The target was the DUF1795 domain-containing protein from a Planctomycetaceae bacterium.

Target sequence: MQRYKNHGIAFQYPEDWMLEEENNEGDTTITVTDGETSFWSLHLMRERPQVEEVIEEIETAFKGEYDEVDVERSIKQLARREAEAREISFVCLELVNTAFVRVFRTGRFTVMILCQATDHELEDARANFEAIADSLDVDLDGDILIS

Starting nanobody, numbered sequentially along the chain: QVQLVESGGGLVQPGGSLRLSCAASGSISSFSVTGWYRQAPGKQRELVAHIFSSGRASYADSVKGRFTISRDNAKNTVYLQMNSLKPEDTAVYYCNEAPYPDVVLYGPRNEEKYSWGQGTQVTVSS

Folding the sequences together gives this model.
């Protein structure tokens, strides 16, 4: 496992996966991929939108872009806190995909995790996604609420 | 930012061949997908083929077995080899490139979010 640490977060990802980071106006997107059709991404939103707003925007975006979208809702544990979770089934570029969305808010930013795999890759990809998610840590500065 | 330039279009007889090129410059993601799309007059732009930075490719059913998409990472160029051309392949051919997570999040046809080329005309007629 390789390790990423920056922006008040840390996680581990597979040795043969590649990482890219994009910073835009204080927001950060970190993406790890196997170079095929599987990826795991983490989005840090400095303006700290409400979890419900982020979830609504992502569901609206998928339903607007794809013809057949199934959404399954739940609550999941992530980085020692509850996260709103969505499992989204859709077709993109002729591929049948499942996307997993997790959203939670910290004192510094709102975090959205978006990962996805095709049906053919899903069992192996799910194991990698779980390993990355289990390794995710948010440091004390990321958890400090402003009062 | 990515700038894309298509080339290689032209006039060809049915059964002929053409090779299109999509040359990319600027900031290119190491995890990207390049797609070839086509648009005939009065029709919506449709996916023809796509290729990931890894070289994995996929094709629309209408072109499978006749078209081949490939890439040369050293030149940042994606090619579409079109064989056994038919009159119904007549269209303006466009390429785009985007990070694949963005394609998932915003959809494959988002004209405002992705880099698109200016298009190259392919005409197949007697």
């Amino acid at each position: 496992m390789q390790r990423y640490k920056n922006h008040g977060i840390a996680f581990q990802y597979p040795e043969d996966w590649m990482l890219e980071e994009e910073n835009n106006e204080g927001d950060t997107t970190i993406t790890v991929t196997d170079g095929e059709t599987s990826f795991w991404s983490l989005h840090l939103m400095r303006e700290r939108p409400q979890v419900e707003e982020v979830i609504e925007e992502i569901e609206t975006a998928f339903k607007g872009e794809y013809d057949e979208v199934d959404v399954e809702r739940s609550i999941k544990q992530l980085a020692r806190r509850e996260a709103e979770a969505r499992e989204i089934s859709f077709v993109c570029l002729e591929l049948v995909n499942t996307a997993f969305v997790r959203v939670f808010r910290t004192g510094r930013f709102t975090v959205m995790i978006l990962c996805q795999a095709t049906d053919h890759e899903l069992e192996d990809a799910r194991a990698n996604f779980e390993a990355i998610a289990d390794s995710l840590d948010v440091d004390l500065d990321g958890d400090i609420l402003i009062s | 930012q990515v700038q894309l330039v298509e080339s290689g279009g032209g006039l060809v007889q049915p059964g002929g061949s053409l090779r299109l090129s999509c040359a990319a410059s600027g900031s290119i993601s190491s995890f990207s997908v390049t797609g070839w799309y086509r648009q005939a007059p009065g029709k919506q732009r449709e996916l023809v083929a796509h290729i990931f930075s890894s070289g994995r490719a996929s094709y629309a059913d209408s072109v499978k077995g006749r078209f081949t998409i490939s890439r040369d990472n050293a030149k940042n160029t994606v090619y579409l080899q079109m064989n056994s051309l038919k009159p119904e392949d007549t269209a303006v051919y466009y390429c785009n490139e985007a990070p694949y997570p963005d394609v998932v999040l915003y959809g494959p046809r988002n004209e405002e979010k992705y880099s698109w080329g200016q298009g190259t005309q392919v005409t197949v007629s007697s």

All structures and changes in binding described here were computed, not measured.

## Variant 1: F31L/R56Y

Binder Phe31, in CDR1, lay against target Thr33, Gly35 and Phe39, while Arg56 in CDR2 only grazed target Glu36 and Thr37. The F31L/R56Y variant was predicted to be a better binder than the starting nanobody and became the parent sequence.

Leu31 exchanged target Gly35 for Thr37. Tyr56 rested on target Thr37, Leu95 and His120, hydrogen bonding to the histidine. Its ring may have covered this patch better than flexible arginine, though either change could have contributed.

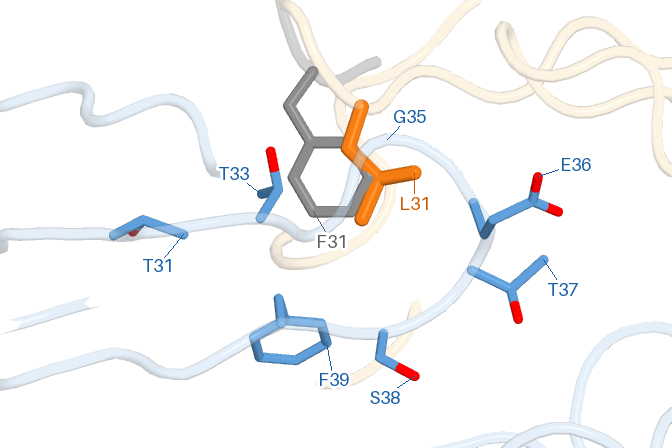
F31L beside target Thr33, Gly35, Thr37 and Phe39, with the old side chain gray, the new one orange and target residues blue. In every panel, a dashed line is a polar contact in that particular model; a bond that most other predictions lack is treated as absent in the text.

## Variant 2: F52L/G107Y

Phe52 in CDR2 contacted target Thr37 and Leu95, and Gly107 in CDR3 brushed target Glu65 and Tyr66. F52L/G107Y was predicted to weaken binding greatly and was dropped. No reliable complex emerged, so lost aromatic packing and crowding at binder position 107 were only possible explanations.

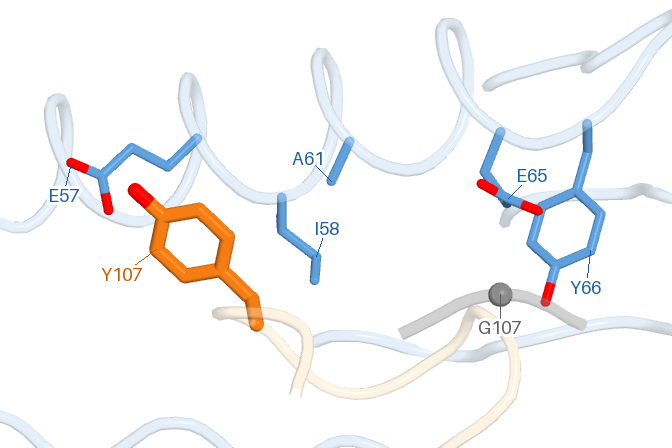
G107Y overlaid on the parent complex, near target Ala61, Glu65 and Tyr66.

## Variant 3: G107L

Binder Gly107, beside target Glu65 and Tyr66, was now changed alone. G107L yielded a binder expected to grip far less firmly than the parent sequence, which was retained. The variant could not be placed with confidence. The loop probably needed glycine's small size or backbone freedom, which would also fit the tyrosine result.

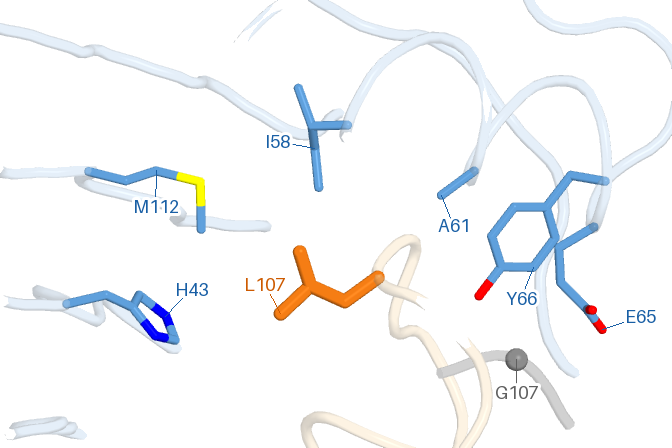
G107L overlaid on the parent complex, near target Ile58, Ala61, Glu65 and Tyr66.

## Variant 4: L31R/S54I

Binder Leu31 touched target Thr33, Thr37 and Phe39, while Ser54 in CDR2 hydrogen bonded to the backbone of target Glu36. The predicted consequence of L31R/S54I was much weaker binding, and neither change was kept. The binding geometry was uncertain. Burying a charge or losing serine's hydrogen bond might have been responsible.

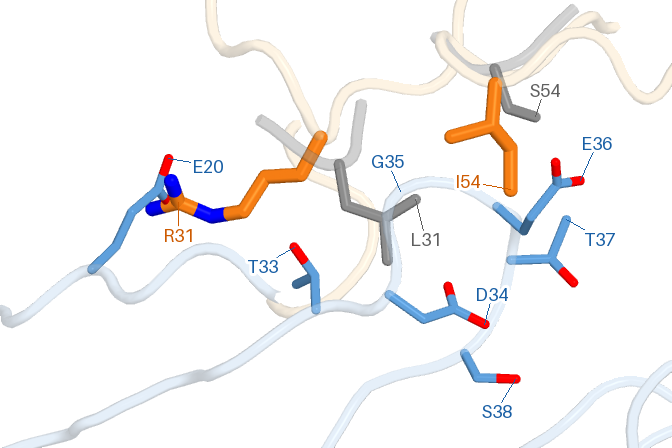
L31R/S54I overlaid on the parent complex, near target Thr33, Gly35, Glu36 and Thr37.

## Variant 5: S54Y/S58L

Within CDR2, Ser54 bonded to target Glu36 and Ser58 leaned on target Leu95. In mutant S54Y/S58L, computed binding was sharply diminished, so the parent sequence stayed. Both replacements added bulk, but without a trustworthy structure neither could be singled out.

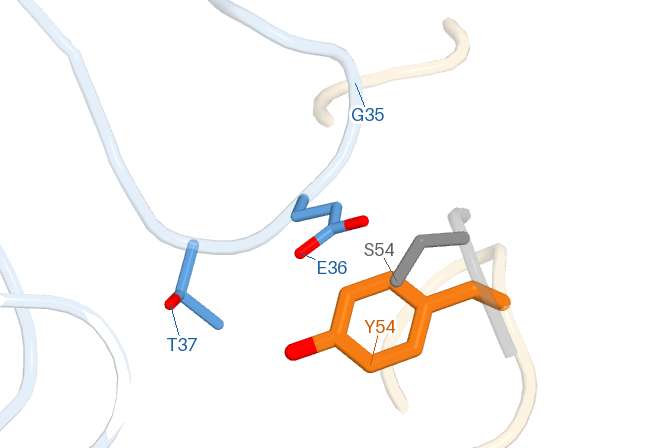
S54Y with target Gly35, Glu36 and Thr37.

## Variant 6: P108L/R109E

In CDR3, Pro108 lay against target Glu65 and Tyr66. Binder Arg109 formed a salt bridge with target Glu65 and hydrogen bonded to it and to Gly64. When introduced, P108L/R109E impaired predicted binding and was discarded.

Leu108 touched target Leu93 instead, and Glu109 found no lasting partner. Placing a negative charge near a target glutamate plausibly hurt, and removing proline may have loosened the loop.

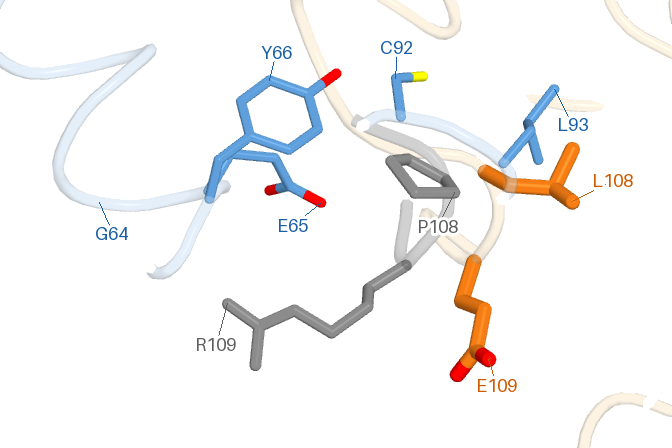
P108L/R109E with target Gly64, Glu65, Tyr66 and Leu93.

## Variant 7: S54R/V104I

Binder Ser54 still bonded to target Glu36. Val104 in CDR3 occupied a pocket formed by target Phe39, Phe62, Phe90 and Gln116, its backbone bonded to target Tyr66. The S54R/V104I variant was modelled as a better binder and became the parent sequence.

Arg54 made a backbone-to-backbone hydrogen bond with target Gly35. Ile104 kept valine's contacts and added target Cys92, although binder Arg109 lost its salt bridge. The extra carbon may have filled this largely hydrophobic pocket better, but the changes were not tested separately. Evidently binder position 54 could accept a long, flexible side chain.

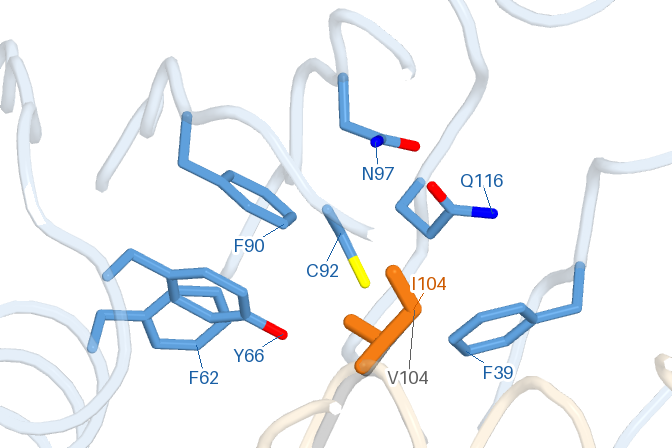
V104I among target Phe39, Phe62, Phe90, Cys92 and Gln116.

## Variant 8: S30Y/V103T

Ser30 in CDR1 touched target Met18 and hydrogen bonded to Glu20. Val103 in CDR3 contacted target Leu93 and bonded through its backbone to target Tyr66. S30Y/V103T was predicted to weaken binding severely and was set aside. With no dependable complex to inspect, losing serine's bond and putting a polar group against leucine both remained plausible causes.

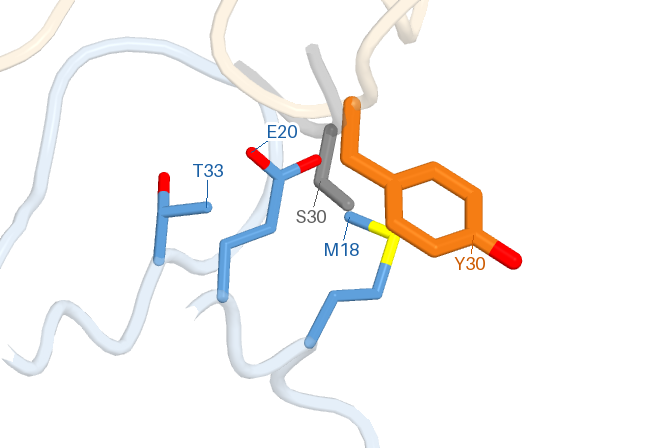
S30Y with target Met18, Glu20 and Thr33.

## Variant 9: Y56T/I104A

Binder Tyr56 covered target Thr37, Leu95 and His120, while binder Ile104 filled the pocket. Y56T/I104A yielded a binder expected to hold the target far less firmly, leaving the parent sequence in place.

Thr56 only skimmed target Glu36 and Thr37. Ala104 kept its backbone bond but packed against target Phe39 alone. Shrinking both side chains probably gave up too much buried surface.

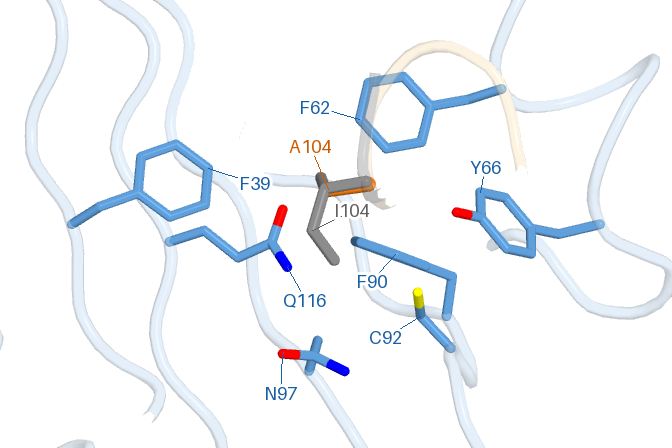
I104A among target Phe39, Phe62, Phe90 and Cys92.

## Variant 10: P99N

Pro99 in CDR3 had no persistent contact with the target. The computed consequence of P99N was strengthened binding, and the change joined the parent sequence.

Asn99 had no steady partner on the target either. Elsewhere, binder Leu31 shifted from target Gly35, Thr37 and Phe39 toward Glu20 and Thr31, and framework Leu47 reached target Glu94. Direct contacts did not explain the gain; releasing proline's backbone constraint may have let the binder settle differently.

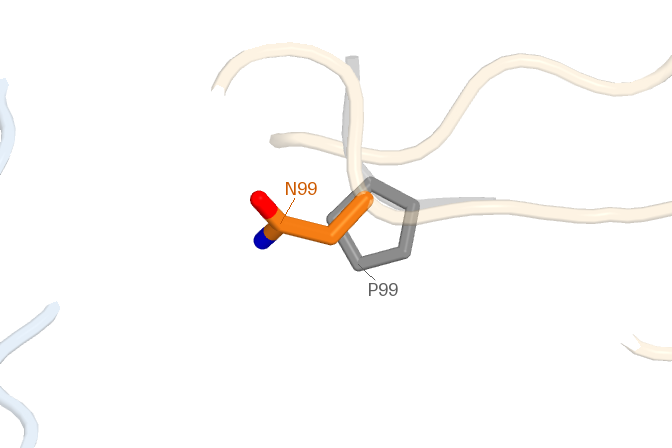
P99N in the binder, with no target residue near enough to be drawn.

## Variant 11: I104Y

Binder Ile104 contacted target Phe39, Phe62, Phe90, Cys92 and Gln116. In mutant I104Y, predicted binding was greatly diminished, so isoleucine stayed.

Tyr104 reached target Asn97 but lost Phe62, and binder Val103 lost its backbone bond to target Tyr66. The large ring with its polar tip probably fitted the pocket poorly and displaced the neighbouring backbone.

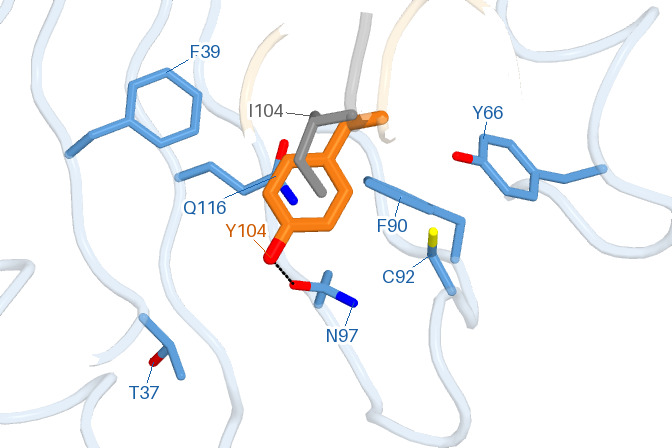
I104Y among target Phe39, Tyr66, Phe90 and Asn97.

## Variant 12: L31F

Binder Leu31 now lay on target Glu20, Thr31 and Thr33. When introduced here, the reversion L31F impaired modelled binding and was not kept.

Phe31 added target Leu19 and Val32 to those contacts, but binder Ser30 lost its hydrogen bonds to target Glu20. Broader packing apparently did not repay the disruption of a neighbouring polar anchor.

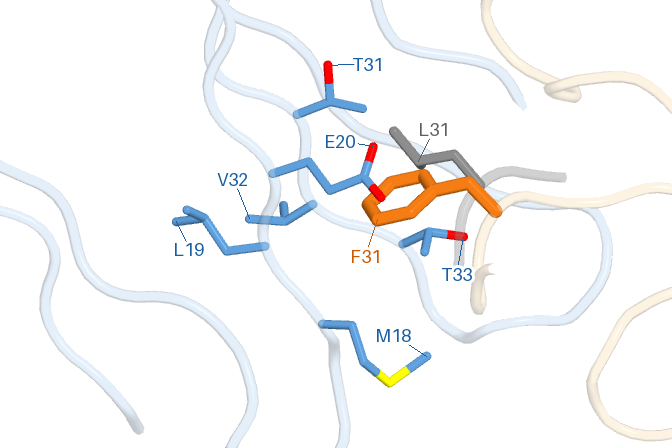
L31F with target Leu19, Glu20, Thr31, Val32 and Thr33.

## Variant 13: F52G/V103I

Binder Phe52 rested on target Glu36, Thr37 and Leu95, and binder Val103 on target Leu93. The F52G/V103I variant was predicted to be a far worse binder than the parent sequence and was dropped. No convincing arrangement was found. Removing the aromatic ring was a likely cost, though Phe52 was never changed alone and Ile103 could also have interfered.

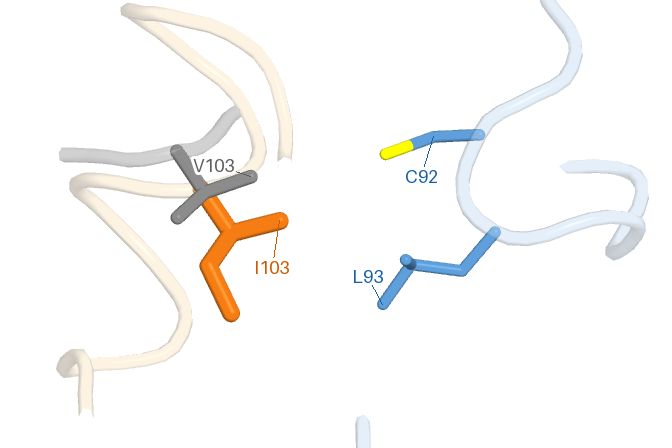
V103I beside target Cys92 and Leu93.

## Variant 14: S53G/I104L

Ser53 in CDR2 bonded to target Gly35 through both backbone and side chain, while binder Ile104 sat in the pocket. S53G/I104L was predicted to weaken binding greatly, and the parent sequence stood.

Gly53 retained only the backbone bond, and Leu104 lost target Phe62. The missing hydroxyl, leucine's different branching, or both could have accounted for the decline.

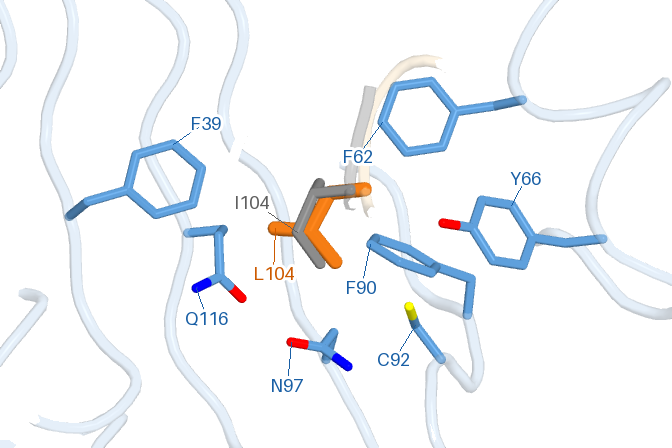
I104L among target Phe39, Phe62, Phe90 and Cys92.

## Variant 15: Y56R/I104V

Binder Tyr56 touched target Glu36, Thr37 and His120, and binder Ile104 reached target Cys92 within the pocket. Y56R/I104V, restoring the starting residues at both positions, yielded a binder expected to grip less firmly and was not carried forward.

Arg56 gained a salt bridge with target Glu36 but lost Thr37, while Val104 lost target Cys92. The new charge pair seemingly could not offset the reduced packing.

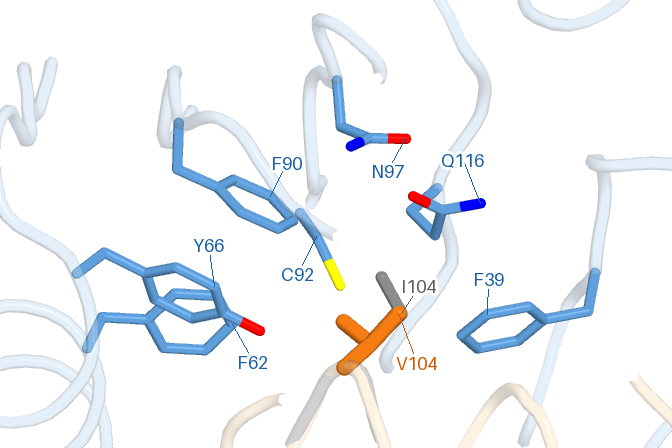
I104V among target Phe39, Phe62, Phe90, Cys92 and Gln116.

## What the predictions favored

The best design was variant 10, carrying F31L/S54R/R56Y/P99N/V104I. It was predicted to bind far better than the starting nanobody, with a confidently modelled interface.

Final sequence: QVQLVESGGGLVQPGGSLRLSCAASGSISSLSVTGWYRQAPGKQRELVAHIFSRGYASYADSVKGRFTISRDNAKNTVYLQMNSLKPEDTAVYYCNEANYPDVILYGPRNEEKYSWGQGTQVTVSS

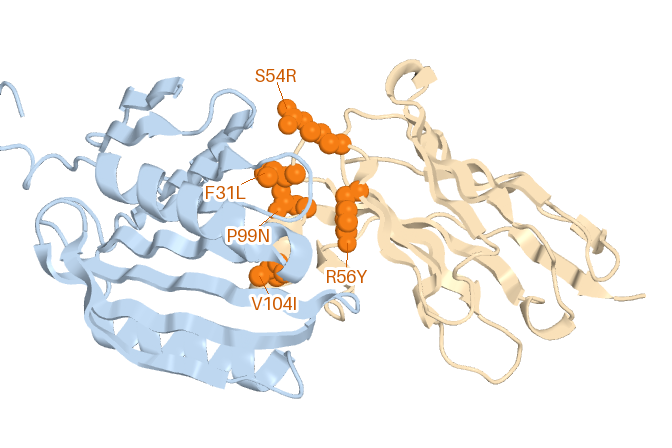
The whole final complex, with the target pale blue, the binder pale orange and side chains that differ from the start as orange spheres.

The predictions favored a branched hydrophobic side chain at binder position 104, within the target pocket of Phe39, Phe62, Phe90 and Cys92. Designs with isoleucine fared best, although only tyrosine was compared with it in isolation. Around it, the best binder kept backbone bonds to target Tyr66, Val103 and Pro108 against target Leu93, a small Gly107, and a positive Arg109 near target Glu65. Asparagine was preferred to proline at binder position 99, probably indirectly.

In CDR1, the predictions favored a small hydrogen bond donor, Ser30, facing target Glu20, with leucine rather than phenylalanine beside it. In CDR2, on the evidence of paired changes, they favored aromatic Phe52 and Tyr56 over target Thr37, with binder Ser53 and Arg54 bonding to the target backbone at Gly35. They argued against bulk at binder position 107, tyrosine at 104 and, less directly, a negative charge at 109 or trimming the side chains that supplied this packing and hydrogen bonding.